Student: The target is a lipid/polyisoprenoid-binding YceI-like domain-containing protein from Pseudomonadota: MRFWTALAATAALPLLGAAVPAGAITYHIDPAHAQVQAKVGFFGLGSKTARFPKLEGRVALSDRDAQAVTLDVQIDAQALEAGDSLTRSRLRGEDFFNVDHYRHVTFHGSSMTRTGPHSAQVAGTISARGVTRPATLMVEFSQPFAAMTGREPVHIAATTRIDRRDFGMTAYPLIVGRQVTIAIDADLMPSGV

The starting minibinder is: MKPLSSLSEEVYRRMRRNLRKVAKAYGNDRELLREIIREYHYFFNGEIDDEEIDRFLDEFLRE

Here is the predicted structure of the unmutated complex.
Amino acid sequence: MRFWTALAATAALPLLGAAVPAGAITYHIDPAHAQVQAKVGFFGLGSKTARFPKLEGRVALSDRDAQAVTLDVQIDAQALEAGDSLTRSRLRGEDFFNVDHYRHVTFHGSSMTRTGPHSAQVAGTISARGVTRPATLMVEFSQPFAAMTGREPVHIAATTRIDRRDFGMTAYPLIVGRQVTIAIDADLMPSGV
Amino acid sequence: MKPLSSLSEEVYRRMRRNLRKVAKAYGNDRELLREIIREYHYFFNGEIDDEEIDRFLDEFLRE
Repeated sequence: MRFWTALAATAALPLLGAAVPAGAITYHIDPAHAQVQAKVGFFGLGSKTARFPKLEGRVALSDRDAQAVTLDVQIDAQALEAGDSLTRSRLRGEDFFNVDHYRHVTFHGSSMTRTGPHSAQVAGTISARGVTRPATLMVEFSQPFAAMTGREPVHIAATTRIDRRDFGMTAYPLIVGRQVTIAIDADLMPSGV
Repeated sequence: MKPLSSLSEEVYRRMRRNLRKVAKAYGNDRELLREIIREYHYFFNGEIDDEEIDRFLDEFLRE
């Protein structure tokens, strides 16, 4: 008599419950309506702007935890644009984004503090030129959080400021400013569509 | 090496205007102005001969 074959303890353990992210509200960035700009002061011309038209990303919010966020953005720095061909060449070069060695700039956000019905600070990191640094985005949504159900598109506008020297961009210390203002504008599309 | 005269007329005029502002603010600090010109030229044209910068500053600081 074999009652030792009670290995039917393959009882469905909590793995079934972990398959459903309850309360998750998910979006992806619409690459056709997304742009990042990085602006820095420039002696003699006022400022220089790098534009990054090619990026992808995901945003996940929770309707049960107001501080929960997952924000992942990957920017193709090789596709950067500028106001003239010389500025573009310099920004692509080793003194700035060094795009032949570091194709991507990334942002990873992992916590959120809501500052209003449609605004928040998102804490995370920026990676550029092989260097990762803490960063905080100041974010505005086109809809209040209460209306963000993951069923309709939402526009996001976000800003942050960095010191370029933290990423090893130390060239031209007299004519190129240290502070870089980064602005993000993107349409967020429901990921379930 | 390219001379300062190879800068476009607009770029050159803006350089002079902003150099006047810096000179006024910092008491005609020649060493500061030299390094600014070196960086500015390098951005547009690459290296510049130091004697070229010094000839420019001799005239520039006379007003």

Tutor: Every structure and binding change here is a computer prediction rather than a measurement.

Student: Does L32F reduce the binder's predicted affinity?

Tutor: Yes, it reduces it. L32, in the binder's second helix, only grazes target L174, and the larger phenylalanine does no more. Binder Y40 also loses touch with target I175, so the ring may disturb the fit nearby.

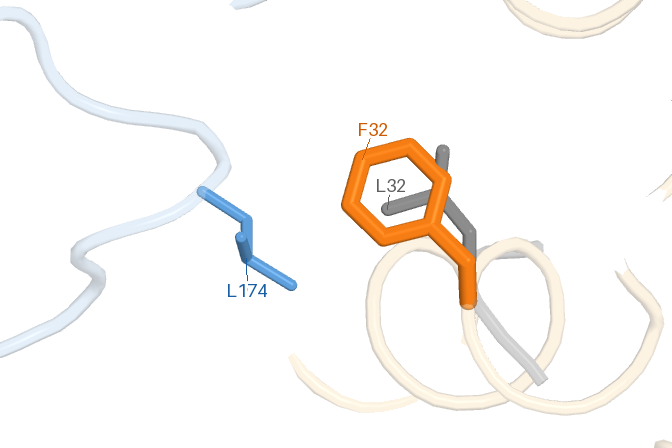
L32F beside target L174, with the old side chain gray, the new one orange and the target blue. Each close-up shows one of several predicted models, with close polar atoms joined by dashes; the description keeps to bonds found in a majority of the models.

Student: Is the F44D variant modelled as a tighter or looser binder?

Tutor: Much looser. Binder F44, also in the second helix, rests against target F42 and L86. With aspartate, no reliable bound arrangement emerges, probably because a small charged group is a poor partner for those nonpolar residues.

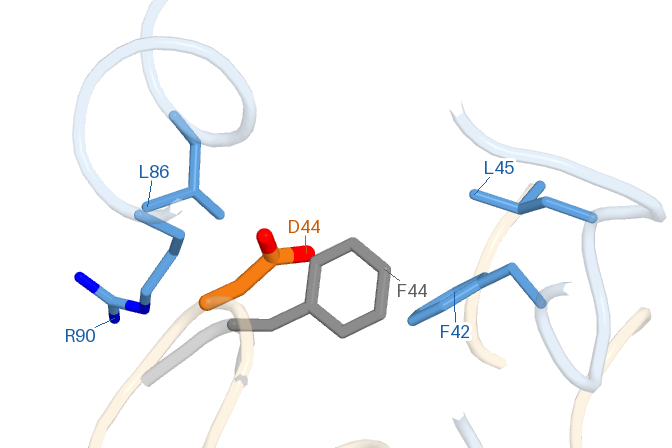
F44D overlaid on the earlier pose, with target F42, L45, L86 and R90.

Student: Should I prioritize L19F?

Tutor: No, predicted binding falls sharply. L19, in the first helix, meets target F43, a loop residue also touched by binder N18, I36 and Y40. The variant has no dependable pose, which suggests there is little room for another ring.

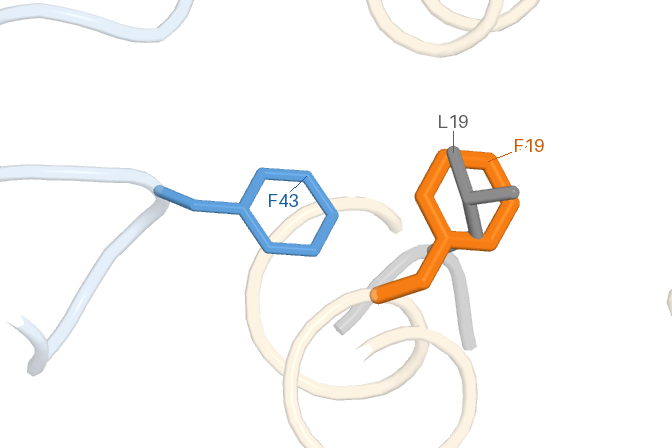
L19F with target F43.

Student: Up, down or flat: predicted binding after E39Q?

Tutor: Up, making this the current lead. In the second helix, E39 lies along target loop Y172 to I175, hydrogen-bonding to the backbone of L174 and I175. Glutamine covers the same stretch but keeps only the L174 bond, while binder N18 gains contact with target G44 and binder L32 settles against target L174. A neutral amide is probably easier to bury beside this largely nonpolar loop than a charge.

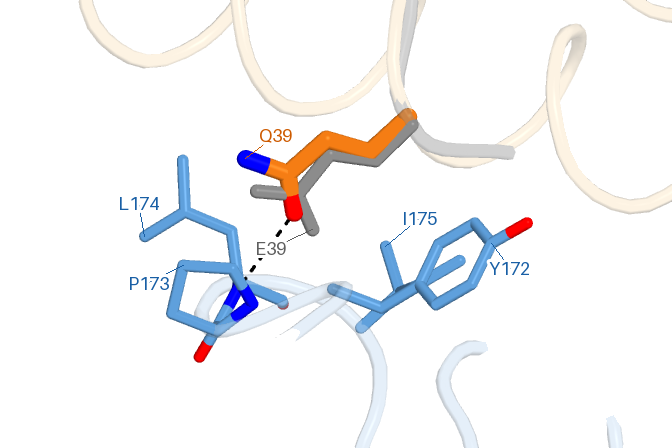
E39Q with target Y172, P173, L174 and I175.

Student: Does adding F43W enhance predicted affinity over the current lead?

Tutor: Yes, and the lead becomes E39Q+F43W. Binder F43, in the second helix, touches target F42, K48, R90 and Y172, and its backbone hydrogen-bonds to R90. Tryptophan keeps all that and also reaches target T87, F96 and V176. Its broader ring seems to fill the site better, though binder N18 lets go of target G44.

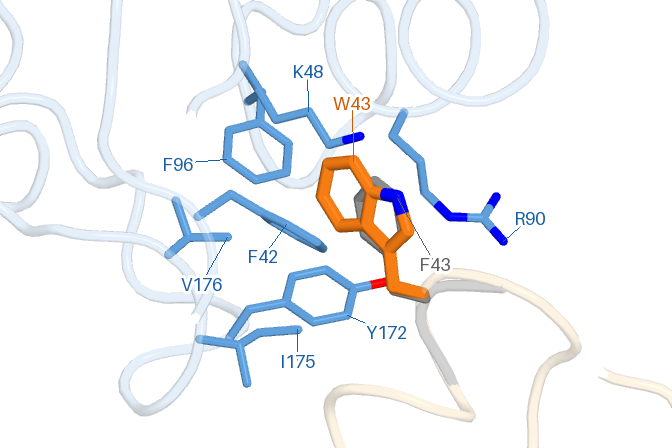
F43W among target F42, K48, R90, F96, Y172, I175 and V176.

Student: Is Y40R expected to reduce affinity?

Tutor: Yes, severely. Binder Y40, in the second helix, leans on target F42 and F43, whereas arginine retains only F43. A flexible, charged side chain probably cannot replace an aromatic face between these phenylalanines.

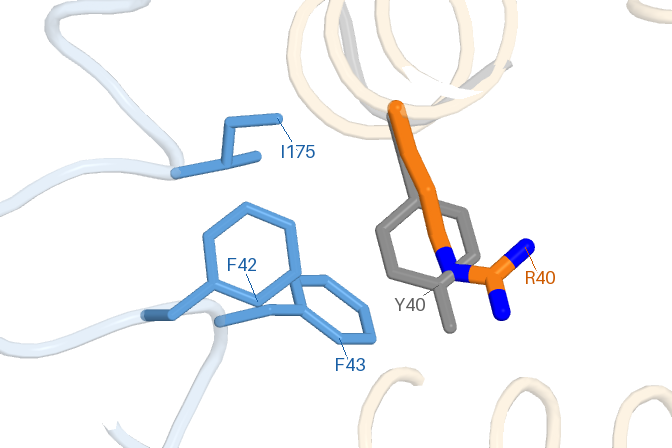
Y40R with target F42, F43 and I175.

Student: Tighter or looser than the current lead with L19E?

Tutor: Far looser, the prediction says. Glutamate gives up leucine's contact with target F43 and finds no stable substitute. Binder N18 and I36 also leave that ring, binder Y26 meets it instead, and binder Q39 loses target P173. Together with L19F, this suggests the position needs both leucine's size and its nonpolar character.

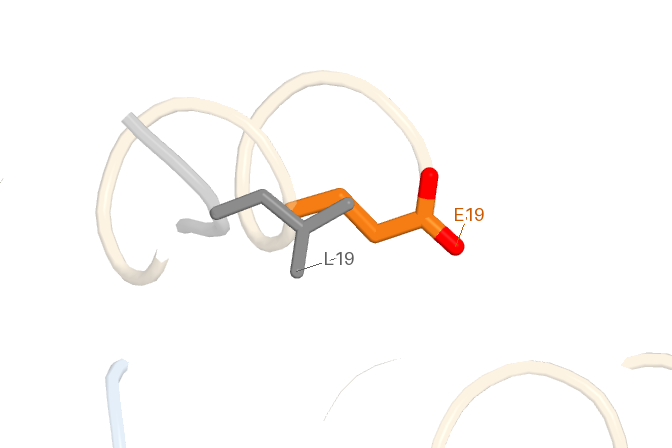
L19E with the old binder overlaid on the new pose, and no target residue near enough to draw.

Student: Should W43G be a priority to make?

Tutor: No, expected binding drops steeply. Glycine removes the whole ring that spans target F42, F96, Y172 and their neighbours, and no convincing complex is found. It probably leaves the site empty, and may also loosen the helix.

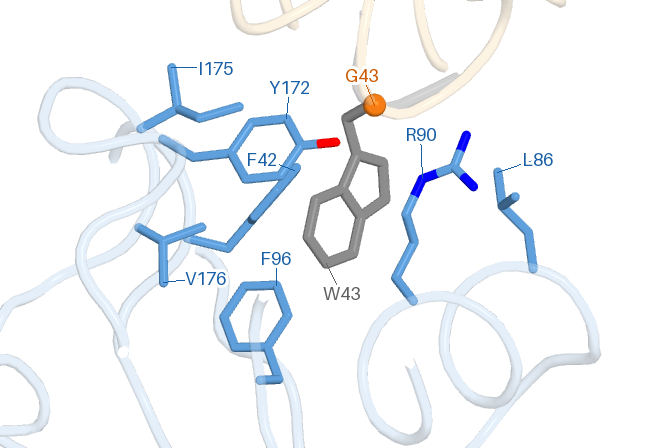
W43G overlaid on the earlier pose, with target F42, L86, R90, F96, Y172, I175 and V176.

Student: Which way does modelled binding move after F44I?

Tutor: Far down. Isoleucine loses phenylalanine's contact with target F42 and only brushes L86 and R90. Binder W43 slips from target K48 and V176, and binder L32 from L174, although binder Q39 gains a hydrogen bond to target I175's backbone. Since aspartate also fares badly, the ring's shape and reach seem to matter as well as its greasiness.

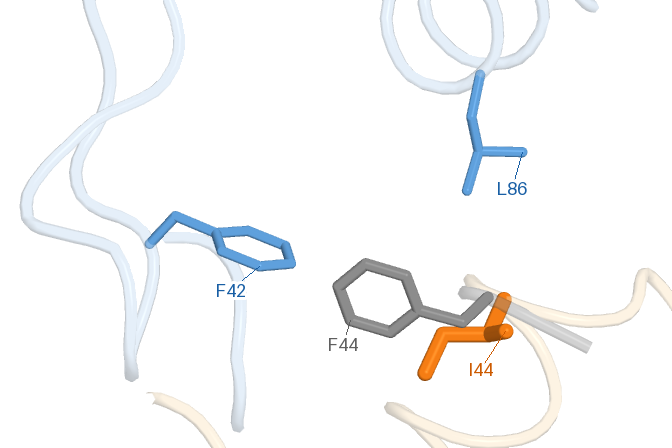
F44I with target F42 and L86.

Student: Does the Q39M variant show enhanced predicted affinity?

Tutor: No, it is greatly diminished, with no trustworthy pose. Methionine has similar reach to glutamine but cannot reproduce its hydrogen bond to target L174's backbone, which may be what locates the helix on that loop.

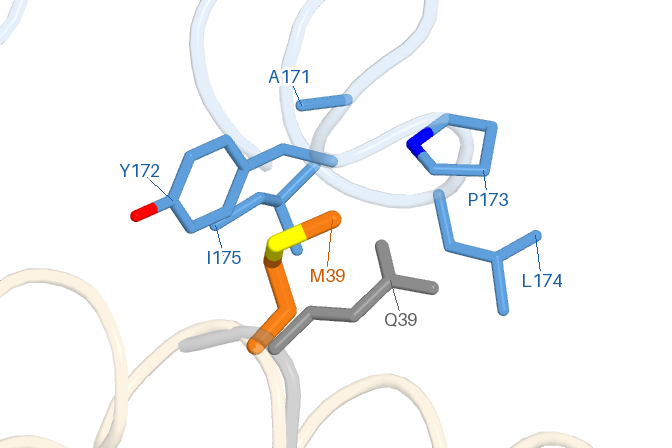
Q39M overlaid on the earlier pose, with target A171 through I175.

Student: Does Y40N lower the computed affinity?

Tutor: Yes, drastically, and the binder's placement becomes uncertain. Asparagine is short and polar, so it probably cannot cover target F42 and F43 as tyrosine does. As with arginine, the aromatic surface is gone.

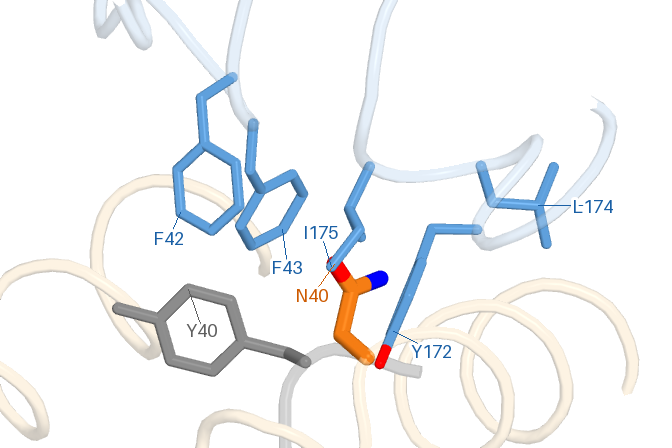
Y40N overlaid on the earlier pose, with target F42, F43, Y172, L174 and I175.

Student: On the E39Q+F43W lead, is L32F predicted to bind tighter or looser?

Tutor: Looser. Leucine now sits against target L174, and so does phenylalanine, while binder N18 regains target G44. These contacts do not explain the decline, but the direction is the same in both backgrounds.

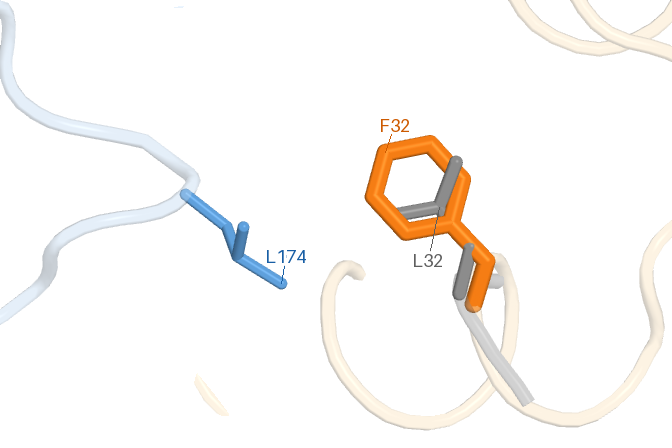
L32F in the current lead, with target L174.

Student: Would you prioritize Q39L?

Tutor: No, predicted binding falls a long way, and no credible pose remains. Leucine, like methionine, lacks a polar tip for target L174's backbone. Although the loop's side chains are largely nonpolar, its backbone apparently needs a hydrogen-bonding partner.

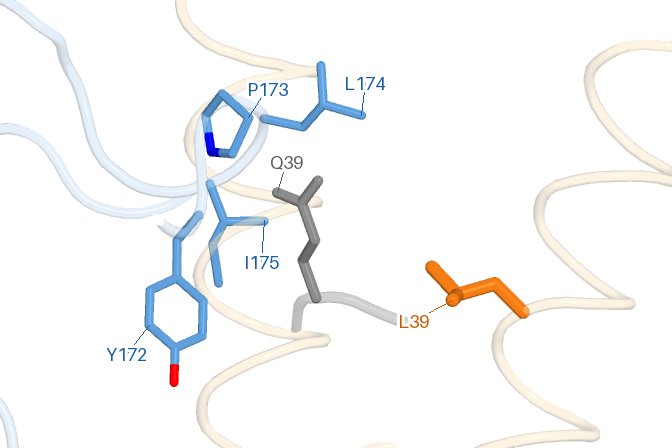
Q39L overlaid on the earlier pose, with target Y172 through I175.

Student: Up, down or flat in the prediction for N18D?

Tutor: About flat, so the current lead stays. N18, in the first helix, touches target F43 and hydrogen-bonds to its backbone. Aspartate loses that bond, keeps the contact and adds target G44, suggesting the bond is dispensable or its loss is offset.

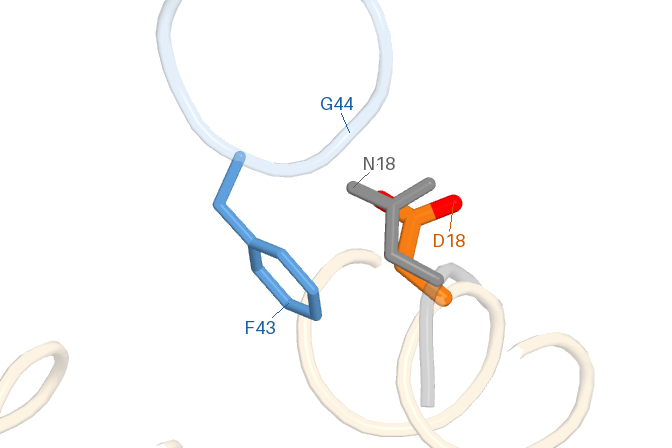
N18D with target F43 and G44.

Student: Is predicted affinity enhanced over the current lead by N18S?

Tutor: Yes, and the mutation is kept. Serine also forgoes asparagine's hydrogen bond while staying against target F43, and binder R14 now reaches target L45. The smaller side chain may let the first helix sit more comfortably against the target.

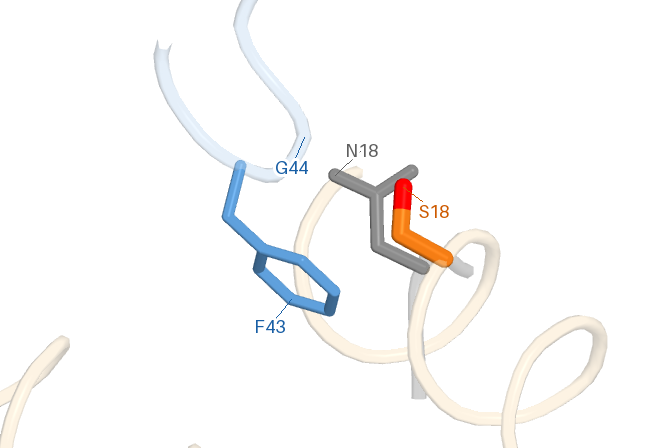
N18S with target F43 and G44.

Student: Which design is best overall?

Tutor: N18S+E39Q+F43W, with a confidently modelled interface and far better predicted binding than the start: MKPLSSLSEEVYRRMRRSLRKVAKAYGNDRELLREIIRQYHYWFNGEIDDEEIDRFLDEFLRE

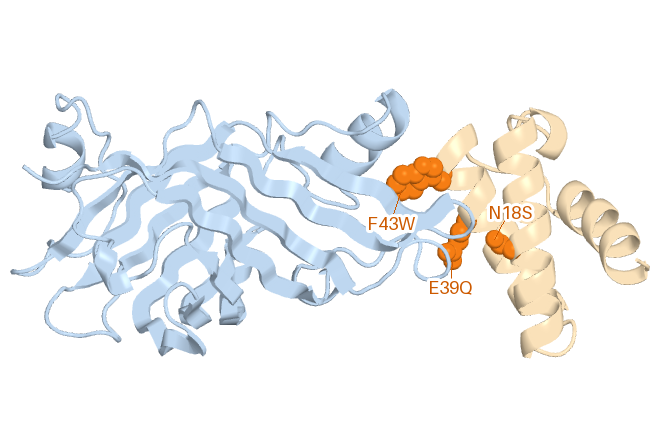
The final complex, with the target pale blue, the binder pale orange and the mutated side chains as orange spheres.

Student: So what does this target want from a binder?

Tutor: The predictions favor an aromatic cluster on the binder's second helix. Tryptophan at 43 fills the site lined by target F42, K48, T87, R90, F96, Y172 and V176. Tyrosine at 40 covers target F42 and F43, and phenylalanine at 44 meets target F42 and, in the final design, L45.

Around that cluster, they favor a neutral hydrogen-bonding glutamine at binder 39 for target L174's backbone, leucine at 19 against target F43, leucine at 32 against target L174, and a small serine at 18. They argue against removing the rings at 40, 43 or 44, putting charges at 19, 40 or 44, making 39 purely nonpolar, or enlarging either leucine to phenylalanine.